The binder covers a run of strand residues on the target, together with neighboring loops and the N-terminus. The target is a PC4 (transcriptional coactivator p15) C-terminal domain-containing protein from Clostridia, possibly one domain of it, and the binder is an antibody Fv. All structures and outcomes here are a model's predictions, not measurements.

Target sequence: MVVKNGEITKTFGVISEGKWNKEVNLISWNGRKEQIDIRGWNDTHTECAKGVVLSLEEAKALRDILNGMEL

Starting design: VH: QVQLQQPGTDLVKPGASVKLSCKASGYTFTDYKTHWVKQRPGQGLEWIGNIFPGDGEINQNEKFKNKATLTVDKSSSTAYMHLSSLTSEDSAVYYCAISKNETFYWGQGTTLTVSS VL: DIVMTQSQKFMSTSVGDRVSVTCKASQNVFNEVAWYQQKPGQSPKALIYSASNRHSGVPDRFTGSGSGTDFTLTISDVQSEDLTEYFCEQNFLSPTTFGGGTKLEIK

Computed backbone of the complex, before any changes:
């Protein structure tokens, strides 16, 4: 997969490191308002895997779901 | 826990080659890239490159592309770095490391001395 | 390549003091900076990841701060075992690059 028209505007952290580094970032896709983004990236941030884009409200819901899980 | 075992020293002559080893334990070798880093006294650290043991993919610092060759042996969980055409500039401590939790976990390092 | 500059090669301090080690990136690396401690004859040891997060088992007198291009490792209440060398690292873009190091010495 090849990254196009996405700009990382803030980094939050790395969930796992392997062939892809699974990251949580703010990304502006196609010049649109930045959103929370979870996906794998290569070491140069030039390629990424498919991922998910979250609104702030979706991220809050995910946080609450994860906090309720017995991990 | 992550452990990366490297021989402590190696002494070689200029013009020769050497193969440095890094034996991994305490984690799944094929799940993490193995990195190599050079440290010369007073000159800090230089990243050489990495290899993903799962598929053999290599990413390498352009500075070292004609000096270092990275390989792995999955059956022994061992990473190797071959250094060619050795000169005194290659005298250094060489570390292997993995990146986990956004930082390097380092081996003990091999001190390579290139001397006539 | 992103150049990481630690402008102070040596810093003098005393046990009990507060000292700050700085690191400057040649371009934006967001918060993708780690700090390492290295004692003589030993391999580096991780202290801080993502600019400000303390690695497991690291005493809370070690604090990382900064983002973008300017980063700081602060050691409060310096202990004798802290009088050693510290490196920053950026891991945002390959090749990963390191600062030249800062040695803390007794005043």
């Amino acid at each position: 997969m090849v990254v196009k028209n996405g700009e990382i505007t803030k980094t939050f952290g790395v969930i796992s490191e392997g062939k892809w580094n699974k990251e949580v970032n703010l990304i502006s896709w196609n010049g649109r308002k930045e959103q929370i983004d979870i996906r794998g990236w290569n070491d140069t941030h030039t390629e990424c895997a498919k991922g998910v884009v979250l609104s702030l409200e979706e991220a809050k819901a995910l946080r609450d779901i994860l906090n309720g899980m017995e991990l | 826990q992550v452990q990366l075992q490297q021989p402590g020293t190696d002494l070689v002559k200029p013009g020769a080659s050497v193969k440095l080893s890094c034996k991994a334990s305490g984690y799944t070798f094929t799940d993490y890239k193995t990195h190599w880093v050079k440290q010369r006294p007073g000159q800090g650290l230089e990243w050489i490159g990495n290899i993903f043991p799962g598929d053999g993919e290599i990413n390498q610092n352009e500075k070292f592309k004609n000096k270092a060759t990275l390989t792995v042996d999955k059956s022994s969980s061992t990473a190797y770095m071959h250094l060619s055409s050795l000169t005194s500039e290659d005298s250094a401590v060489y570390y292997c490391a993995i990146s986990k939790n956004e930082t390097f976990y380092w081996g003990q390092g091999t001190t390579l001395t290139v001397s006539s | 390549d992103i150049v990481m500059t630690q402008s102070q090669k040596f810093m003098s301090t005393s046990v009990g003091d507060r000292v700050s080690v700085t690191c400057k990136a040649s371009q934006n690396v967001f918060n993708e900076v780690a700090w390492y401690q290295q004692k003589p004859g030993q391999s580096p040891k991780a202290l801080i990841y993502s600019a400000s997060n303390r690695h497991s088992g690291v005493p809370d007198r070690f604090t990382g701060s900064g983002s973008g291009t300017d980063f700081t490792l602060t050691i409060s209440d310096v202990q004798s075992e802290d009088l050693t060398e510290y490196f920053c690292e950026q891991n945002f873009l390959s090749p990963t690059t390191f600062g030249g190091g800062t040695k803390l010495e007794i005043k």

Numbering is sequential along each chain. Binder residues are marked VH or VL, and unmarked residues belong to the target. At the start, VH meets Val14, Glu17, Gly18, Lys19 and Asp43, while VL lies along Ile8 to Thr11 and the loop from Asp43 to His45.

The first mutant is VL Glu32Met, in CDR-L1, where the glutamate rests against Thr11. It is predicted to strengthen binding greatly and becomes the working design. The methionine reaches His45 as well as Thr11, and VL Asn31 gains a backbone hydrogen bond to Thr11. A flexible, nonpolar side chain probably suits this spot because it can fill the space without burying a charge.

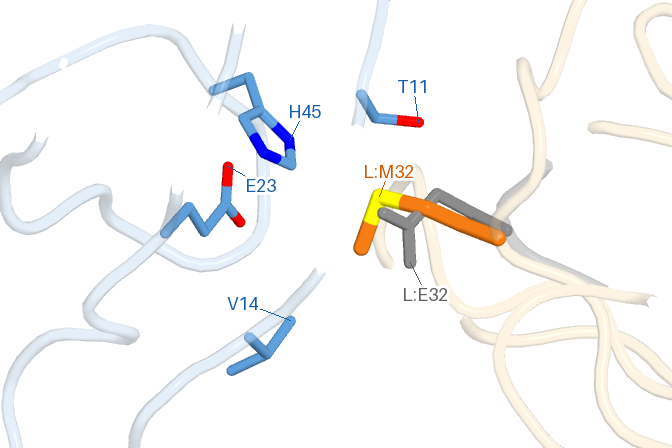
VL Glu32Met beside Thr11, Val14, Glu23 and His45, with the old side chain gray, the new one orange and the target blue. These views use one predicted model apiece and draw its polar contacts as dashes; the text follows the consensus of the predictions, so the two can differ.

Next comes VH Glu102Arg + VL His55Ala + VL Phe92Tyr. In CDR-H3, VH Glu102 lies against Gly13 and Val14, hydrogen bonds to the Val14 backbone, and uses its own backbone to bond to Glu17. VL His55 in CDR-L2 has no consistent partner, while VL Phe92 in CDR-L3 touches Met1 and His45 and makes a backbone hydrogen bond to the latter. Predicted binding is about the same, so the working design stands. The arginine forms a salt bridge with Glu17, but the bond to Val14, the Met1 contact and two-way bonding between VL Asn31 and Thr11 are reduced or lost. Gains and losses may cancel.

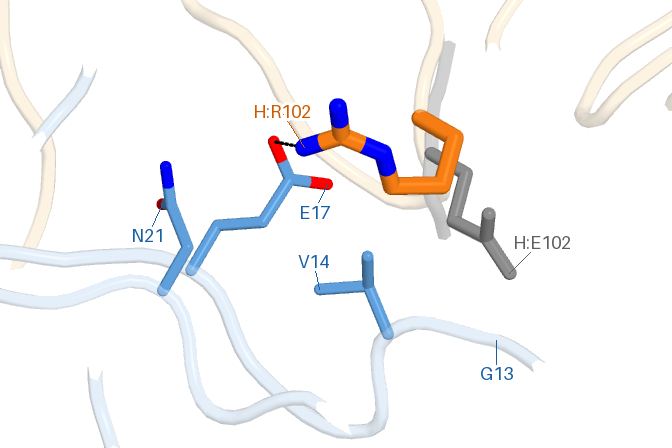
VH Glu102Arg with Gly13, Val14, Glu17 and Asn21.

VH Phe52Asp + VL Phe92Leu + VL Ser94Tyr alters both aromatic contacts and a small residue. VH Phe52 in CDR-H2 covers Gly18 and Lys19, VL Phe92 meets Met1 and His45, and VL Ser94 in CDR-L3 sits against Asp43, bonded backbone to backbone. The mutant underperforms badly in silico and is dropped. The model cannot place it reliably. Lost ring packing and crowding at Asp43 are both plausible causes.

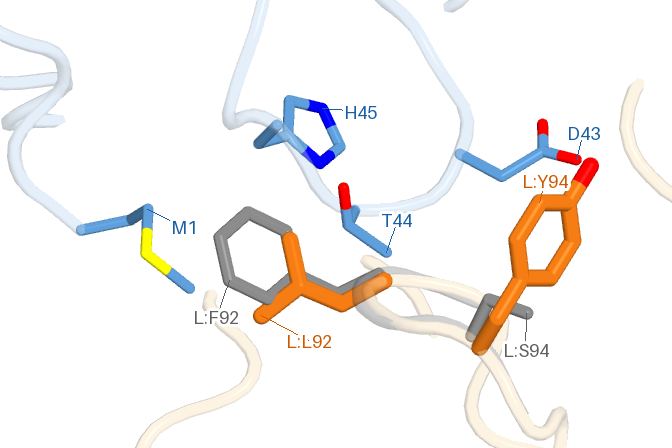
VL Phe92Leu + VL Ser94Tyr laid onto the earlier design's pose, near Met1, Asp43, Thr44 and His45.

VH Glu102Gln removes the charge from the side chain lying over Gly13 and Val14. It is computed to be neutral and is not kept. Glutamine loses the hydrogen bond to Val14 but still touches that residue and retains the backbone bond to Glu17. The negative charge appears dispensable.

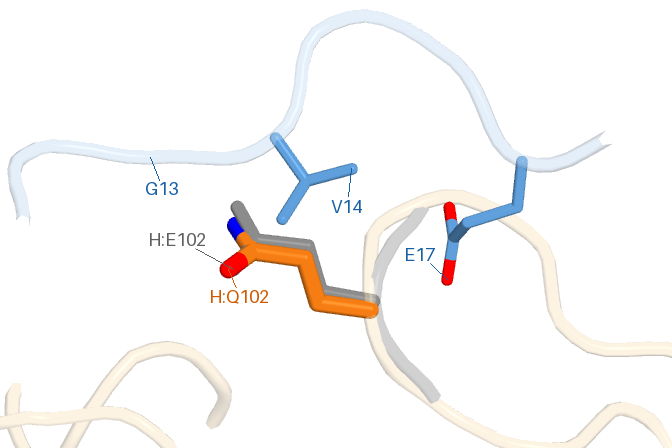
VH Glu102Gln with Gly13, Val14 and Glu17.

VH Ser99Phe replaces a CDR-H3 serine that hydrogen bonds to Glu17. The change is computed to be strongly unfavorable and is discarded. No dependable complex emerges, perhaps because a bulky ring crowds Glu17 while offering it no polar partner.

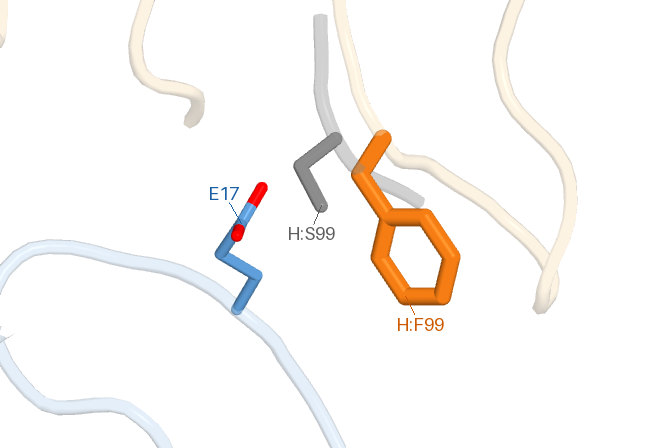
VH Ser99Phe next to Glu17.

In VH Lys33Tyr + VH Glu102Asn + VL Phe92Tyr, the newly altered site is the CDR-H1 lysine, which touches Lys19 and forms a salt bridge with Asp43. The other two residues meet Gly13, Val14 and Glu17, and Met1 and His45, respectively. This set is predicted to weaken binding and is left behind. VH Tyr33 merely rests on Asp43, VH Asn102 preserves the hydrogen bonds, and VL Tyr92 leaves His45 to bond with the Met1 backbone. VL Phe30 also loses Ile8 and Thr11. Despite some new packing elsewhere, the missing salt bridge may be costly, though it is not tested alone.

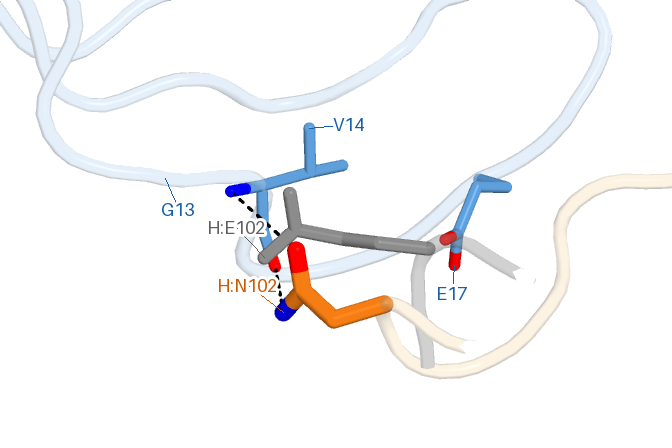
VH Glu102Asn with Gly13, Val14 and Glu17.

VH Asp55Trp + VH Glu102Leu + VL Ser94Tyr replaces the CDR-H2 aspartate paired with Lys19, the glutamate at Val14 and the serine at Asp43. It underperforms by a wide margin in silico, leaving the working design in place. Its placement is too uncertain to give contacts. Removing a countercharge for Lys19 could contribute, as could the tyrosine shared with an earlier poor performer.

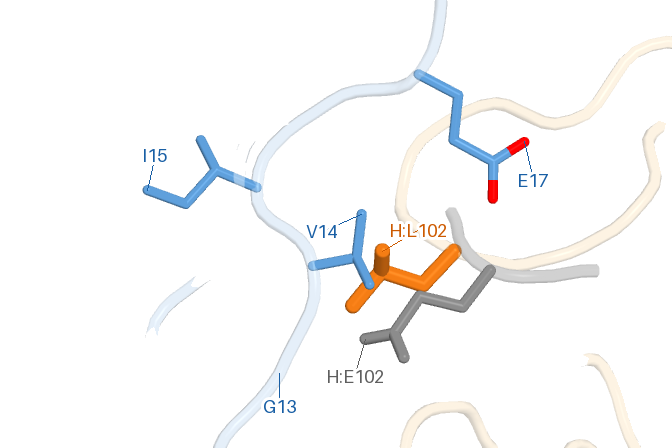
VH Glu102Leu with Gly13, Val14, Ile15 and Glu17.

VL Phe30Leu shrinks a CDR-L1 residue that spans Ile8, Thr9, Lys10 and Thr11. Binding is predicted to weaken sharply, and the phenylalanine stays. Leucine reaches only Ile8. Although VH Lys100 gains a backbone bond to Glu17, VL Asn31 loses hydrogen bonds to Thr11 and VL Ser94 loses its bond to Asp43. Leucine's shape seems to seat the light chain poorly on this strand.

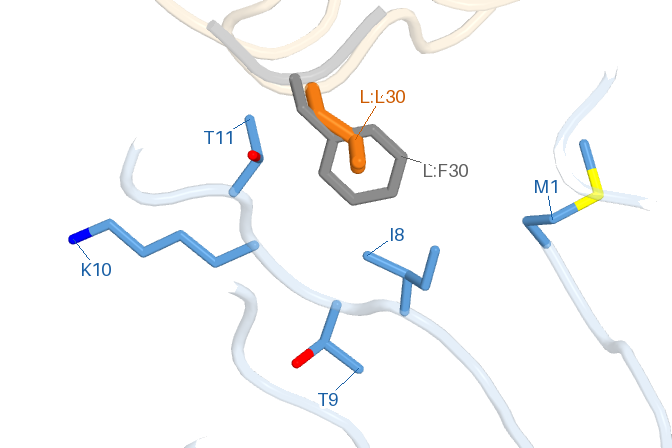
VL Phe30Leu with Met1 and Ile8 through Thr11.

The next mutant is VH Thr103Arg + VL Asn31Met + VL Ser94Asn. VH Thr103 in CDR-H3 only grazes Glu17, VL Asn31 hydrogen bonds to the side chain and backbone of Thr11, and VL Ser94 adjoins Asp43. The combination is computed to be highly unfavorable and is set aside. There is no trustworthy structure to inspect. Methionine cannot reproduce the amide's hydrogen bonds, but either other change could also be responsible.

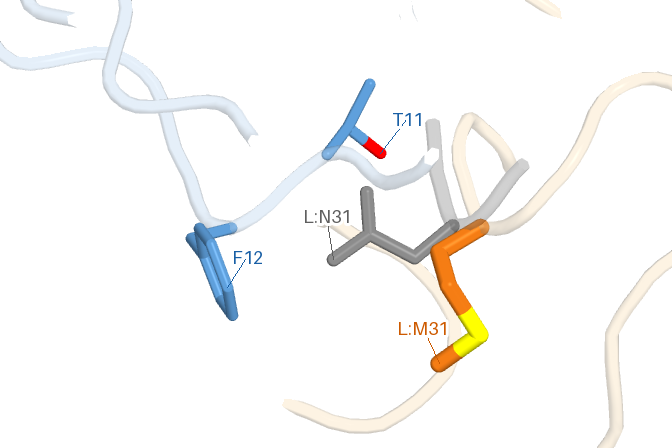
VL Asn31Met laid onto the earlier design's pose, beside Thr11 and Phe12.

VL Ser50Val alters a CDR-L2 residue that just brushes Phe12 and Gly13. It underperforms severely in silico and is not retained. The model finds no convincing arrangement, and such faint original contacts do not explain why. There may be little room for a branched side chain.

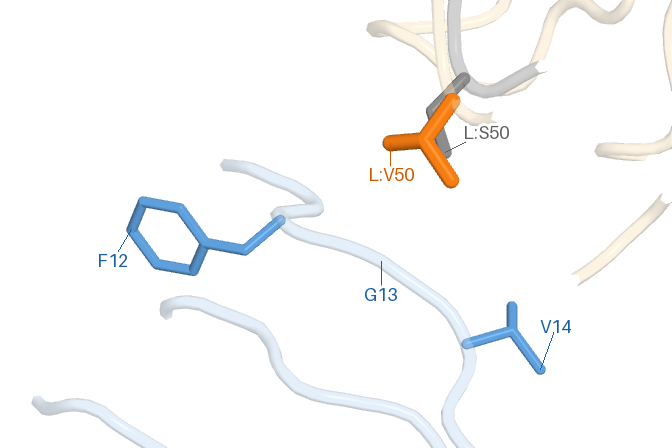
VL Ser50Val near Phe12, Gly13 and Val14.

VL Asn31Gln lengthens the amide that bonds to Thr11. Predicted binding is essentially unchanged, and asparagine remains. Glutamine still hydrogen bonds to Thr11's side chain and backbone, though VL Met32 loses His45. The amide group may matter more than its exact reach.

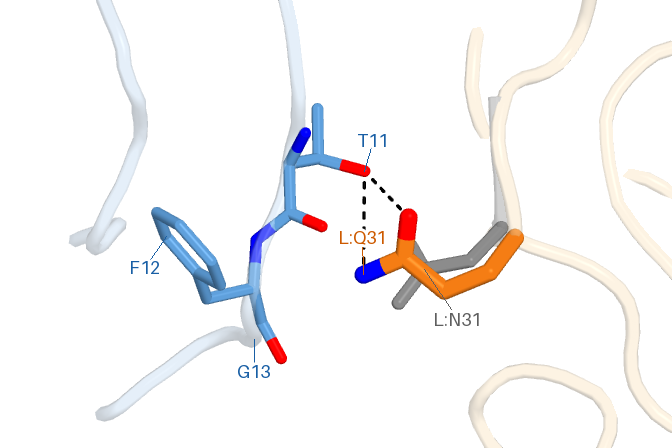
VL Asn31Gln with Thr11, Phe12 and Gly13.

VH Tyr32Ile + VL Ser94Ala changes a CDR-H1 tyrosine that skims Glu17 and the serine against Asp43. The pair outperforms the working design in silico and replaces it. Isoleucine likewise only skims Glu17, and alanine keeps both the packing and the backbone bond to Asp43. The serine hydroxyl thus looks unnecessary, but the contacts explain neither the gain nor which change provides it.

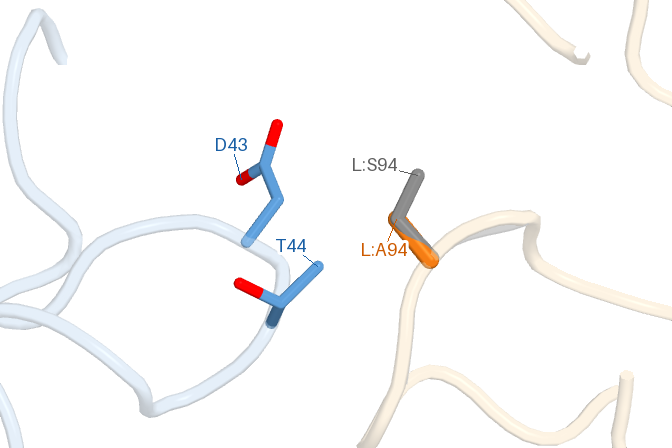
VL Ser94Ala beside Asp43 and Thr44.

VH Phe52Leu + VH Asp55Glu + VL Phe92Met modifies the ring over Gly18 and Lys19, a salt bridge partner of Lys19, and the ring on His45. It is predicted to weaken binding greatly and is abandoned. No reliable complex is obtained. Both mutants that strip these two rings fare badly, suggesting that at least one ring matters, although each carries a further change.

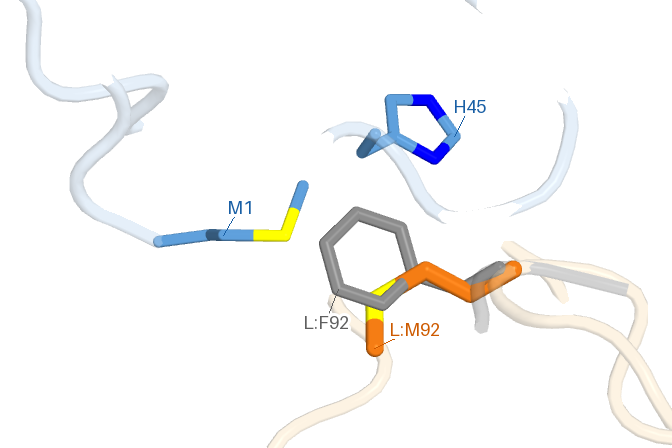
VL Phe92Met near Met1 and His45.

VH Phe52Tyr adds a hydroxyl to the ring covering Gly18 and Lys19. The computed effect is neutral, so the working design is unaltered. Tyrosine makes the same contacts, consistent with the flat ring doing the work.

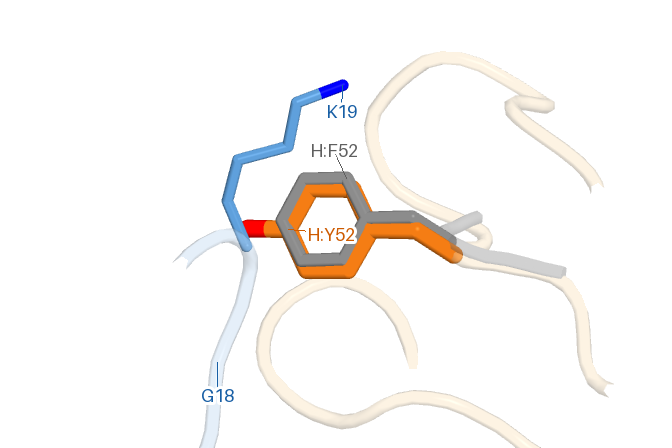
VH Phe52Tyr against Gly18 and Lys19.

VH Glu102Gln + VL Phe30Ile + VL Tyr49Leu involves the glutamate at Gly13, Val14 and Glu17, the ring along Ile8 to Thr11, and a framework tyrosine with no stable target contact. The mutant is computed to be favorable and becomes the working design. VH Gln102 only brushes the target, VL Ile30 holds Ile8 and Thr9, and VL Leu49 remains out of contact. Glu17 trades its hydrogen bonds with VH Ser99 and VH Asn101 for bonds with VH His35 and the VH Lys33 backbone. That lysine leaves Lys19 and bonds to Asn21. This rearrangement may underlie the gain, and isoleucine may fit the strand better than leucine does, but no single change can be credited.

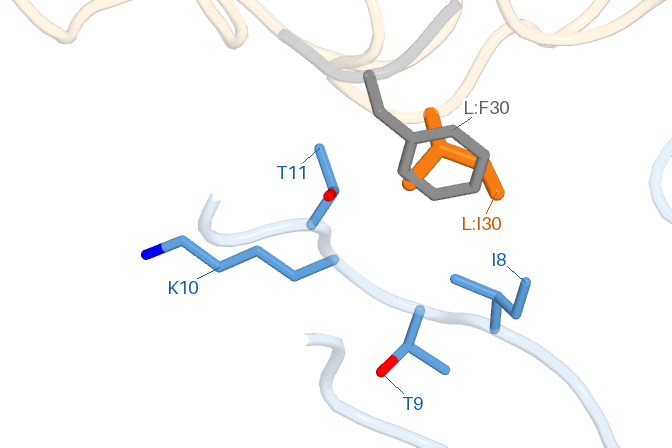
VL Phe30Ile along Ile8, Thr9, Lys10 and Thr11.

In VH Asn50Lys + VH Ser99Leu + VL Asn91Glu, the original residues respectively hydrogen bond to Asp43 from CDR-H2, rest on Glu17, and graze His45 from CDR-L3. The mutant underperforms in silico and is not adopted. VH Lys50 forms a salt bridge with Asp43, while VH Lys33 loses its own, along with its bond to Asn21. VH Leu99 touches Val14 and Glu17, and VL Glu91 stays marginal. The new lysine may simply displace the existing one.

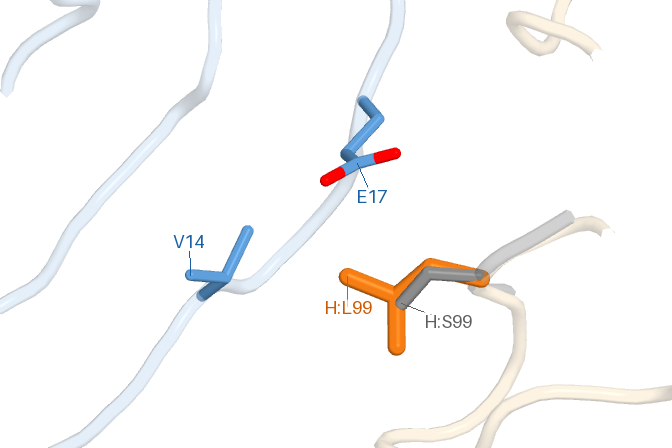
VH Ser99Leu with Val14 and Glu17.

The best design overall carries VH Tyr32Ile + VH Glu102Gln + VL Phe30Ile + VL Glu32Met + VL Tyr49Leu + VL Ser94Ala. It far outperforms the start in silico, with a confidently modelled interface.

Final design: VH: QVQLQQPGTDLVKPGASVKLSCKASGYTFTDIKTHWVKQRPGQGLEWIGNIFPGDGEINQNEKFKNKATLTVDKSSSTAYMHLSSLTSEDSAVYYCAISKNQTFYWGQGTTLTVSS VL: DIVMTQSQKFMSTSVGDRVSVTCKASQNVINMVAWYQQKPGQSPKALILSASNRHSGVPDRFTGSGSGTDFTLTISDVQSEDLTEYFCEQNFLAPTTFGGGTKLEIK

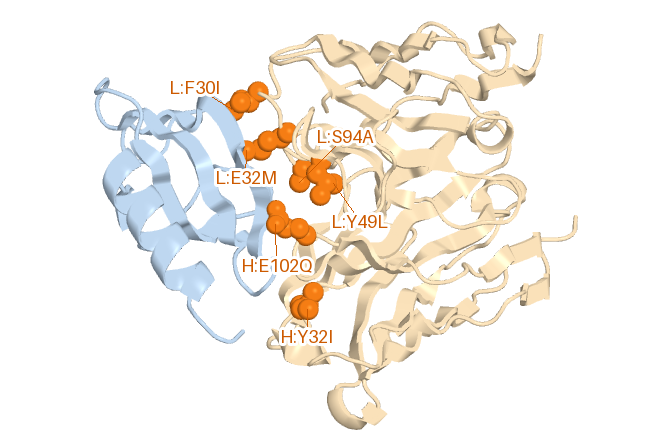
The whole final complex, with the target pale blue, the binder pale orange and side chains that differ from the start as orange spheres.

On the light chain, the predictions favor methionine at VL 32, against Ile8, Thr11 and His45, which is the clearest single gain. They also favor an amide at VL 31 for Thr11, an aromatic ring at VL 92 for His45 and a small residue at VL 94 beside Asp43. VL 30 accepts phenylalanine or, with its accompanying changes, isoleucine.

On the heavy chain, they favor a ring at VH 52 and acids at VH 55 and VH 57 around Lys19, lysine at VH 33 and asparagine at VH 50 for Asp43, and hydrogen bonding to Glu17, here through VH His35 and the VH 33 backbone. Several of these preferences rest on combined changes or on contacts alone. VH 102 tolerates varied polar side chains. The predictions argue most directly against leucine at VL 30, valine at VL 50 and phenylalanine at VH 99, and more tentatively against enlarging VL 94 or adding a second lysine at Asp43.